Engineer: A helix-borne phenylalanine marks the site on our target, a TlpA family protein disulfide reductase from Propionibacteriales.

The target sequence is: MSPVRRHAFRRRAAAAAVVAALAPTACSTSGASSTGDKGYIAGDGAVTVFAEAERDPAPMISGDAVGEGRVALADFTGQVTVLNVWGSWCAPCRAEADDLAAAAAALPDTAFVGLNTRDVESAALAFERAQQTPYRSLFDPSGESLLRFYGLVNPASLPSTVVIDSEGRVAALISGPTTKITLVELVHDIGGDDVSS

The starting nanobody is: QLQLVESGGGLVQAGGSMRLSCAASRNTGDLNVGWHRQAPGKQRELVAKILRSRTWYADSVKGRFTISRDNTKNTVYLQMNSLKVEDTAVYYCAAFDQARFEKYWGQGTQVTVSS

Computed backbone of the complex, before any changes:
Amino acid sequence: MSPVRRHAFRRRAAAAAVVAALAPTACSTSGASSTGDKGYIAGDGAVTVFAEAERDPAPMISGDAVGEGRVALADFTGQVTVLNVWGSWCAPCRAEADDLAAAAAALPDTAFVGLNTRDVESAALAFERAQQTPYRSLFDPSGESLLRFYGLVNPASLPSTVVIDSEGRVAALISGPTTKITLVELVHDIGGDDVSS
Amino acid sequence: QLQLVESGGGLVQAGGSMRLSCAASRNTGDLNVGWHRQAPGKQRELVAKILRSRTWYADSVKGRFTISRDNTKNTVYLQMNSLKVEDTAVYYCAAFDQARFEKYWGQGTQVTVSS
């Protein structure tokens, strides 16, 4: 999504040949939209990284796992957590599955958790078996848990991967499929900012 | 399968120090081991965690508490310095096997900080 430029350059055509640079060519310097950027990097790529001072707390979602057991995101406070939002009906989610599994294997100190949204449990289980998913997912058939991420994760645009720092704050968002290399580097960068003794 | 036994709690004056021990029935070097606390009427909260060489501390205890591990004794310690009345709680040792989503808990040890 590109910002809309408001400059009406043609109005000055009349004189401008010689224009003492009175300008405000300045306007080229001052006309940058100095305000109004909303913090998303629209159209630039899949990865948004939040500076530590700007990180908001992640919603601490919990509930039944796909299959047996329960998942609670708060259990992973104290580690970097990779939360992958997916559905069995999502072809790009299948396309990234091998990279996610490889990233999980490369990051044994990082928690990997799925959020299976708007899905049927038998189909989610079949997906996990086919992809050999190495981590558990919270089962979110109604989309209620995903709704807790309103304003960050677009529920119409899966997969999404939320990287949560060790303090439980959202540190990065990957919109669309990710790769092992991108995710490993991102987690290392976020974990490297974690100054514990 | 894994048993955890806390010790070292008791009564201490504000500003004092105390060390808690969590003895495990086997080596926990590959597990996420942490200390949680529960004050009366409050939800249980994580205060410190250790995984391999990495440590984590809640903001309320940073700079005052130190978690460490002695694998030769299968024991995880919580050194608590500059104690405050607000640190009064039952302290629980927990180990988490994230591959199985399984938690193991000790029975807890009371820490009481008097003013």
């Amino acid at each position: 999504m590109s910002p809309v430029r408001r400059h009406a350059f043609r109005r000055r055509a009349a004189a401008a040949a010689v224009v003492a640079a009175l300008a405000p060519t300045a306007c080229s310097t001052s006309g940058a939209s100095s305000t109004g950027d909303k913090g998303y990097i629209a159209g630039d790529g899949a990865v948004t990284v939040f500076a530590e001072a700007e990180r908001d707390p992640a919603p601490m979602i919990s509930g039944d796992a796909v299959g047996e057991g329960r998942v609670a995101l708060a259990d992973f406070t104290g580690q970097v957590t990779v939360l992958n939002v997916w559905g069995s009906w999502c072809a790009p989610c299948r396309a990234e599955a091998d990279d996610l599994a490889a990233a999980a294997a490369a990051l044994p100190d990082t928690a990997f958790v799925g959020l299976n949204t708007r899905d049927v449990e038998s189909a989610a289980l079949a997906f996990e078996r086919a992809q050999q998913t190495p981590y558990r997912s919270l089962f979110d058939p109604s989309g209620e848990s995903l709704l807790r991420f309103y304003g960050l994760v677009n529920p119409a645009s899966l997969p999404s991967t939320v990287v949560i720092d060790s303090e439980g704050r959202v540190a990065a968002l990957i919109s669309g499929p990710t790769t092992k290399i991108t995710l490993v580097e991102l987690v290392h960068d976020i974990g490297g900012d974690d100054v514990s003794s | 399968q894994l048993q955890l036994v806390e010790s070292g709690g008791g009564l201490v004056q504000a500003g004092g120090s105390m060390r808690l021990s969590c003895a495990a029935s086997r080596n926990t070097g590959d597990l996420n081991v942490g200390w949680h606390r529960q004050a009366p009427g409050k939800q249980r909260e994580l205060v410190a965690k250790i995984l391999r060489s990495r440590t984590w501390y809640a903001d309320s205890v940073k700079g005052r508490f130190t978690i460490s591990r002695d694998n030769t004794k299968n024991t995880v310690y919580l050194q608590m310095n500059s104690l405050k009345v607000e640190d009064t709680a039952v302290y629980y040792c927990a180990a988490f096997d994230q591959a199985r989503f399984e938690k193991y808990w000790g029975q807890g040890t009371q820490v009481t900080v008097s003013s």

Analyst: Every structure and binding change here is a computational prediction, unconfirmed by measurement. Numbering runs sequentially along each chain, not by an antibody scheme. Each step is compared with the best design so far, the reference.

Engineer: What does Arg54His do in the binder's CDR2?

Analyst: It is predicted to destabilize the complex. Arg54 forms a salt bridge with target Asp109, which a shorter, mostly neutral histidine probably cannot replace. The variant has no reliably modelled binding mode.

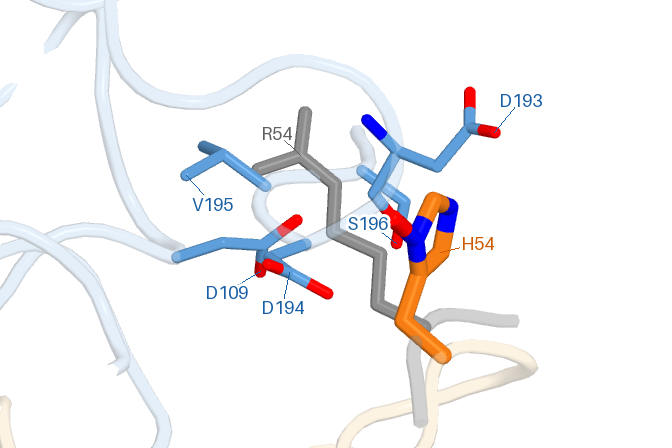
Arg54His near target Asp109 and Asp193, with the old side chain gray, the new one orange and target residues blue. Here and below, any dashes link polar atoms that lie close in one sampled model; the text follows the consensus of the predictions, so the two can differ.

Engineer: And Arg54Glu?

Analyst: Predicted affinity is lower, and the binder's placement is uncertain. Glutamate reverses the charge, so it may repel target Asp109.

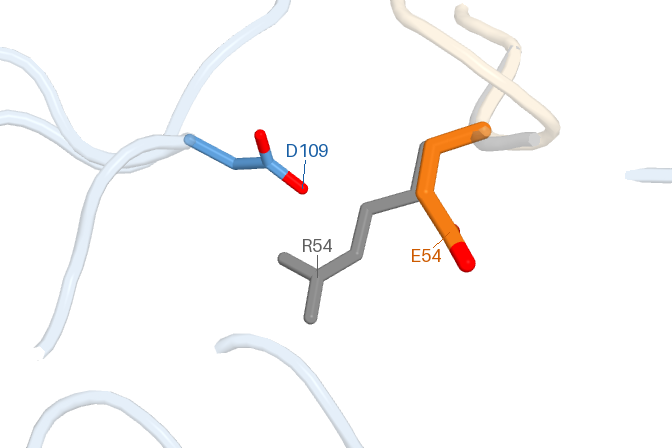
Arg54Glu overlaid on the reference pose beside target Asp109.

Engineer: What about Gln98Ile with Phe101Arg, in CDR3?

Analyst: The pair is predicted to destabilize the complex. In the reference, Gln98 hydrogen-bonds to target Gln79, and Phe101 rests against target Val71, Phe76 and Arg136. The new contacts are unresolved, and either substitution could be responsible.

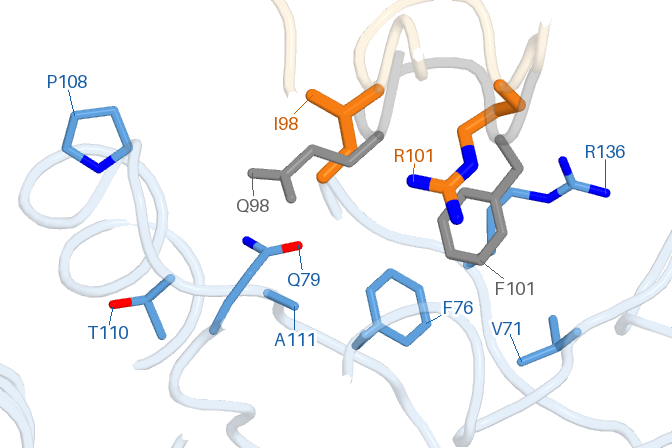
Gln98Ile and Phe101Arg overlaid on the reference pose near target Val71, Phe76, Gln79 and Arg136.

Engineer: How does Leu51Ile fare in CDR2?

Analyst: Predicted affinity is much higher, and this becomes the reference. Leucine touches target Asp109, while isoleucine also reaches Gln79, and binder Arg52 gains contact with target Pro108. Branching nearer the backbone may seat CDR2 better against these loops.

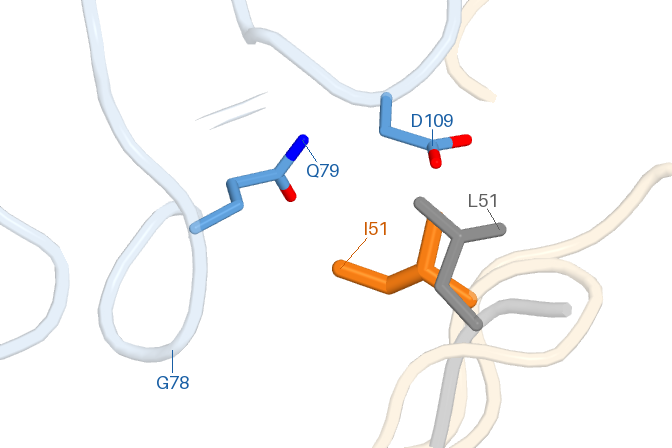
Leu51Ile beside target Gly78, Gln79 and Asp109.

Engineer: And Lys49Arg with Ile51Gln, both in CDR2?

Analyst: They are predicted to destabilize the complex greatly, leaving no dependable pose. Lys49 hydrogen-bonds to the target backbone at Asp75 and Thr77. Arginine may fit there poorly, or polar glutamine may spoil the packing that Ile51 provides.

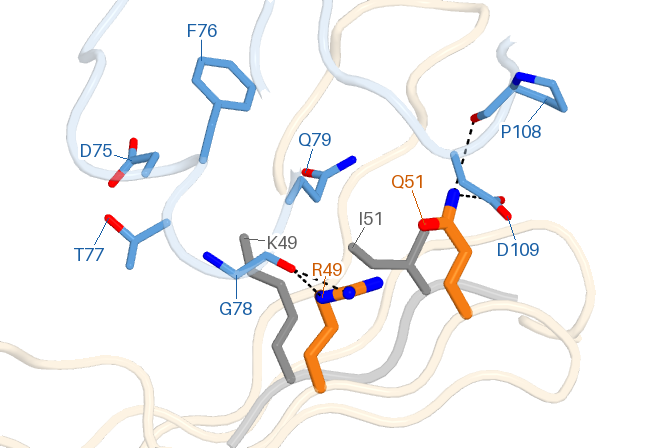
Lys49Arg and Ile51Gln near target Asp75, Thr77, Gln79 and Asp109.

Engineer: What happens with Phe101Leu?

Analyst: It is predicted to stabilize the complex and is carried forward. Leucine keeps target Val71 and Arg136, trading Phe76 for Gly69 and Arg70. Binder Gln98 now meets target Phe76 and binder Phe96 reaches target Asp75, though Ile51 loses target Asp109. The smaller side chain may let CDR3 settle closer.

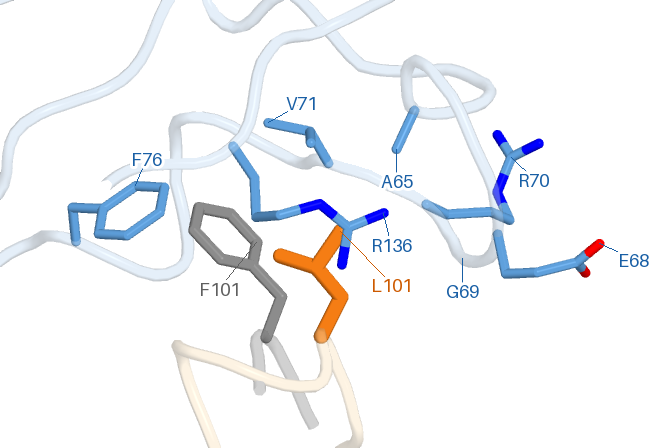
Phe101Leu among target Gly69, Arg70, Val71, Phe76 and Arg136.

Engineer: And Leu101Val?

Analyst: Predicted affinity is lower. Valine retains target Val71 and Arg136 but seems too short to reach Gly69 and Arg70. Binder Gln98 also loses target Phe76.

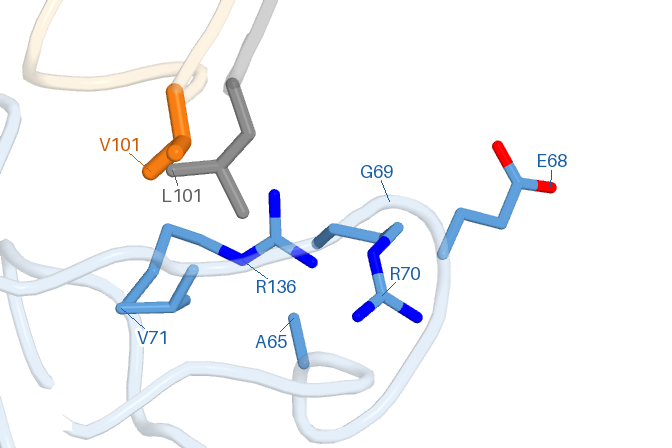
Leu101Val near target Gly69, Arg70, Val71 and Arg136.

Engineer: What of Lys49Ser with Phe96Leu in CDR3?

Analyst: This step gives far lower predicted affinity and no trustworthy placement. Serine probably cannot reach the target backbone as lysine does, and leucine may cover target Asp75 and Phe76 less well than the ring. Their effects cannot be separated.

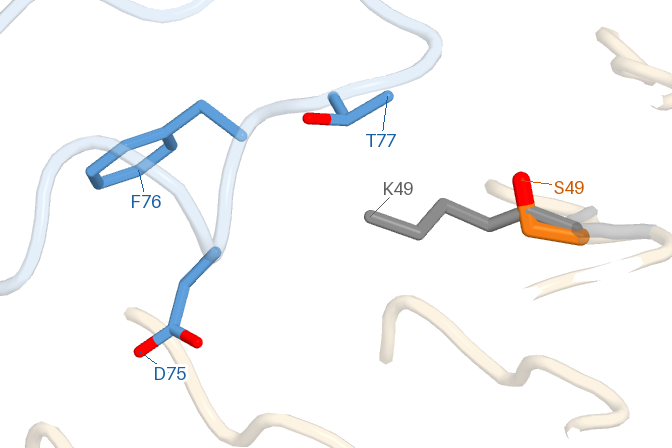
Lys49Ser overlaid on the reference pose beside target Asp75, Phe76 and Thr77.

Engineer: How about Arg54Lys?

Analyst: Predicted affinity is essentially unchanged, so arginine stays. In this reference it only grazes target Asp109 and Gly191, while lysine lies against Asp109 and hydrogen-bonds to the Gly191 backbone. Given the histidine and glutamate results, positive charge seems to matter more than shape.

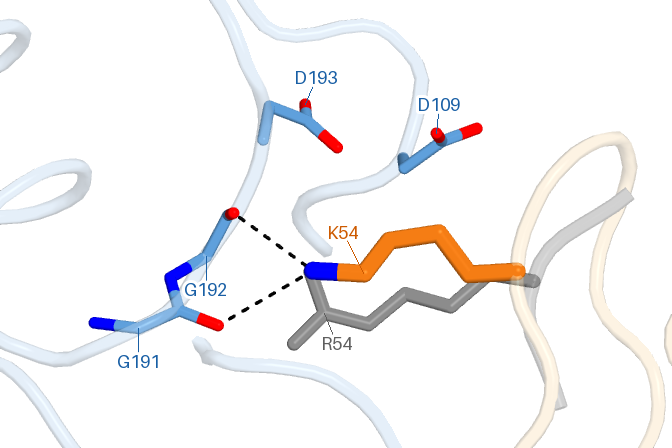
Arg54Lys near target Asp109 and Gly191.

Engineer: What do Asn32Ser in CDR1 and Ala99Trp in CDR3 do together?

Analyst: They are predicted to stabilize the complex, and both enter the reference. Trp99 keeps alanine's backbone hydrogen bond to target Arg136 and spreads across Pro134, Tyr135 and Arg136. Ser32 gives up a hydrogen bond to target Gln79, while binder Arg54 regains its salt bridge. The broad indole ring plausibly supplies the gain, but neither substitution is tested alone.

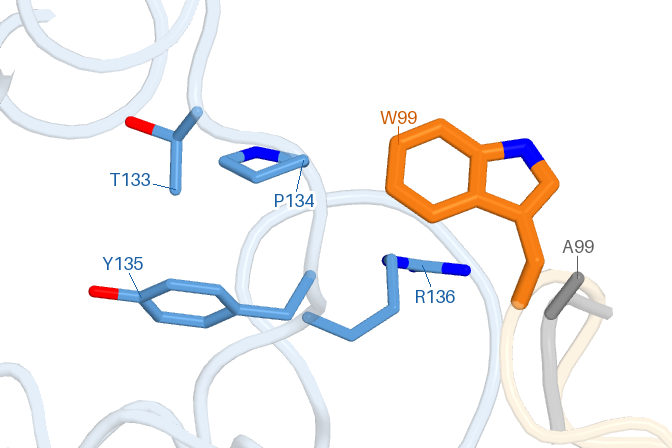
Ala99Trp beside target Thr133, Pro134, Tyr135 and Arg136.

Engineer: And Phe96Arg?

Analyst: Predicted affinity is much lower. Arginine still touches target Asp75 but loses Phe76, and binder Trp99 loses its backbone hydrogen bond. Nonpolar contact with target Phe76 appears more valuable than a positive charge near the aspartate.

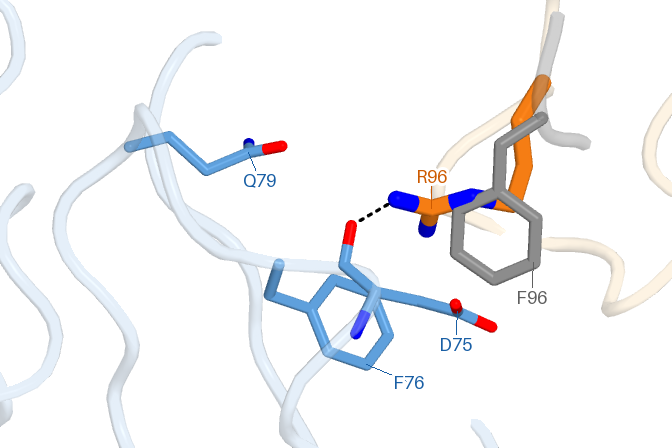
Phe96Arg near target Asp75, Phe76 and Gln79.

Engineer: What does Arg52Thr do in CDR2?

Analyst: Predicted affinity holds about level, and the reference stays. The salt bridges from binder Arg52 and Arg54 to target Asp109 disappear. However, Thr52 hydrogen-bonds to the target's Pro108 backbone, and both its own backbone and binder Ser53 bond to Asp109, which may compensate.

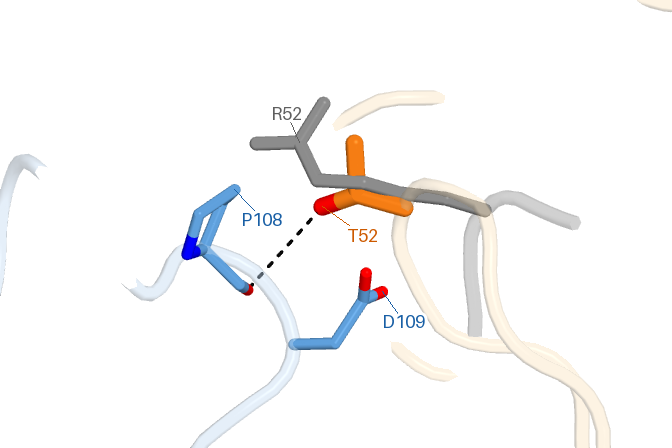
Arg52Thr beside target Pro108 and Asp109.

Engineer: And Gln98His?

Analyst: It is predicted to destabilize the complex. Histidine keeps target Phe76 and adds Ala111, but binder Trp99 loses its backbone hydrogen bond to target Arg136. The ring may nudge CDR3 out of position.

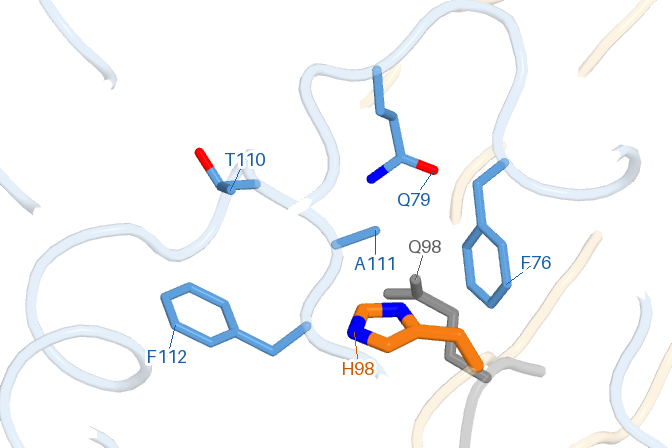
Gln98His near target Phe76, Gln79 and Ala111.

Engineer: How does Arg54Gly with Leu101Phe compare?

Analyst: Its predicted affinity is lower. Glycine forfeits the salt bridge to target Asp109 and a hydrogen bond to target Ser197. Phenylalanine reaches new target residues, including Ala65 and Val113, but leaves Gly69, and binder Gln98 loses target Phe76. Earlier steps suggest that both substitutions could contribute.

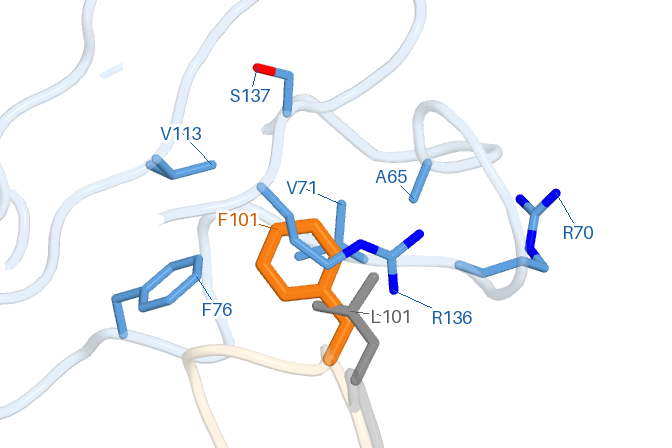
Leu101Phe among target Ala65, Val71, Val113 and Arg136.

Engineer: What about Leu101Asp?

Analyst: It is predicted to destabilize the complex severely. Aspartate keeps target Arg136 but loses Gly69 and Val71, and brings its negative charge near target Asp75. Lost packing and repulsion probably combine.

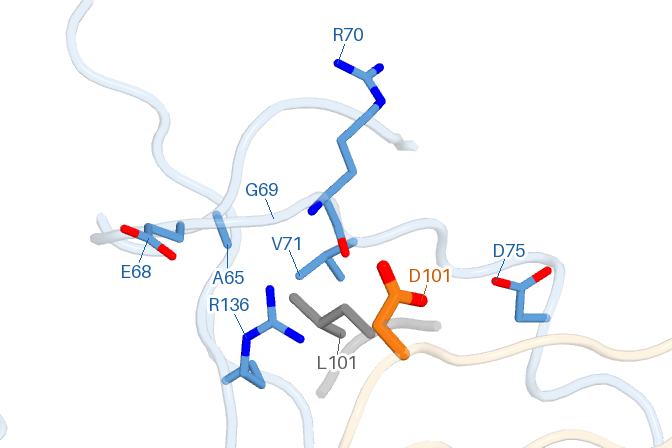
Leu101Asp near target Gly69, Val71, Asp75 and Arg136.

Engineer: And Lys49Asp?

Analyst: Predicted affinity is far lower, with no well-defined complex. Aspartate cannot donate lysine's hydrogen bonds to the target backbone, and it may also repel target Asp75.

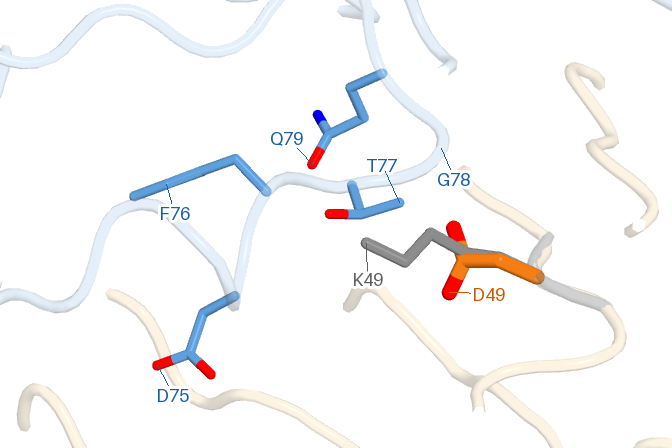
Lys49Asp overlaid on the reference pose near target Asp75 and Thr77.

Engineer: What does Leu101Arg do?

Analyst: It is predicted to destabilize the complex strongly, and its contacts cannot be assigned. Leucine fits against target Gly69, Val71 and Arg136, where a long cation would probably disrupt packing and meet a like charge.

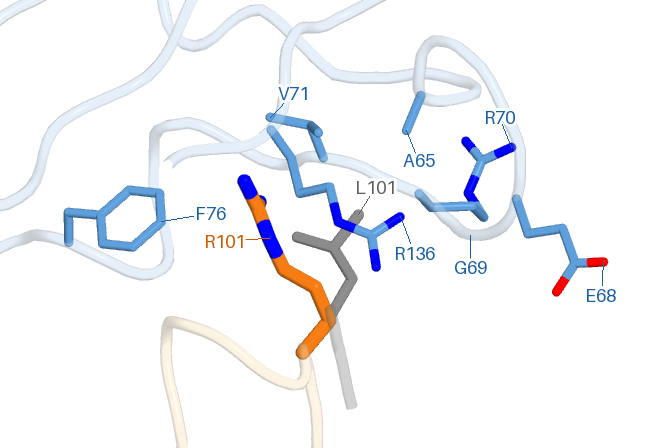
Leu101Arg near target Gly69, Val71 and Arg136.

Engineer: Which design ranks highest overall?

Analyst: The one carrying Asn32Ser, Leu51Ile, Ala99Trp and Phe101Leu. Its predicted affinity is far higher than the starting design's, and its interface is modelled with confidence.

Its sequence is: QLQLVESGGGLVQAGGSMRLSCAASRNTGDLSVGWHRQAPGKQRELVAKIIRSRTWYADSVKGRFTISRDNTKNTVYLQMNSLKVEDTAVYYCAAFDQWRLEKYWGQGTQVTVSS

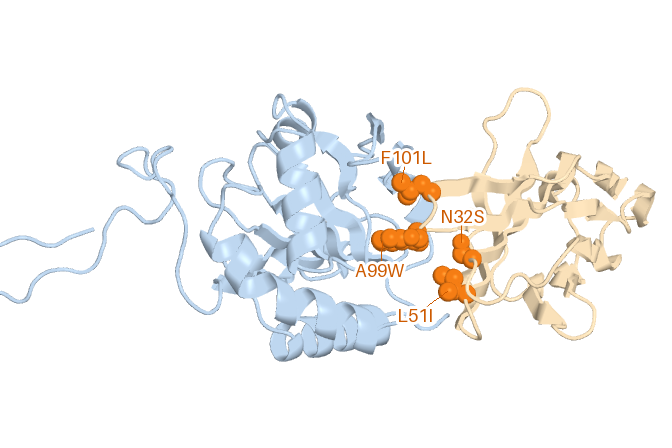
The whole final complex, with the target pale blue, the binder pale orange and side chains that differ from the start as orange spheres.

Engineer: What does this target want from a binder?

Analyst: In CDR2, the predictions favor Lys49 donating hydrogen bonds to the target backbone, Ile51 against target Gln79, and arginine or lysine at 54 near target Asp109. Position 52 accepts arginine or threonine. Binder Leu46, Trp56 and Lys103 also make contacts, but no step varies them.

In CDR3, they favor Phe96 and Gln98 against target Phe76, a medium-sized nonpolar leucine at 101 against target Val71, and Trp99 along target Pro134 to Arg136, though that tryptophan is only assessed alongside Ser32. They disfavor acidic residues at 49 and 54, histidine at 54 or 98, arginine at 96, and either charge at 101, where valine and phenylalanine also fall short of leucine.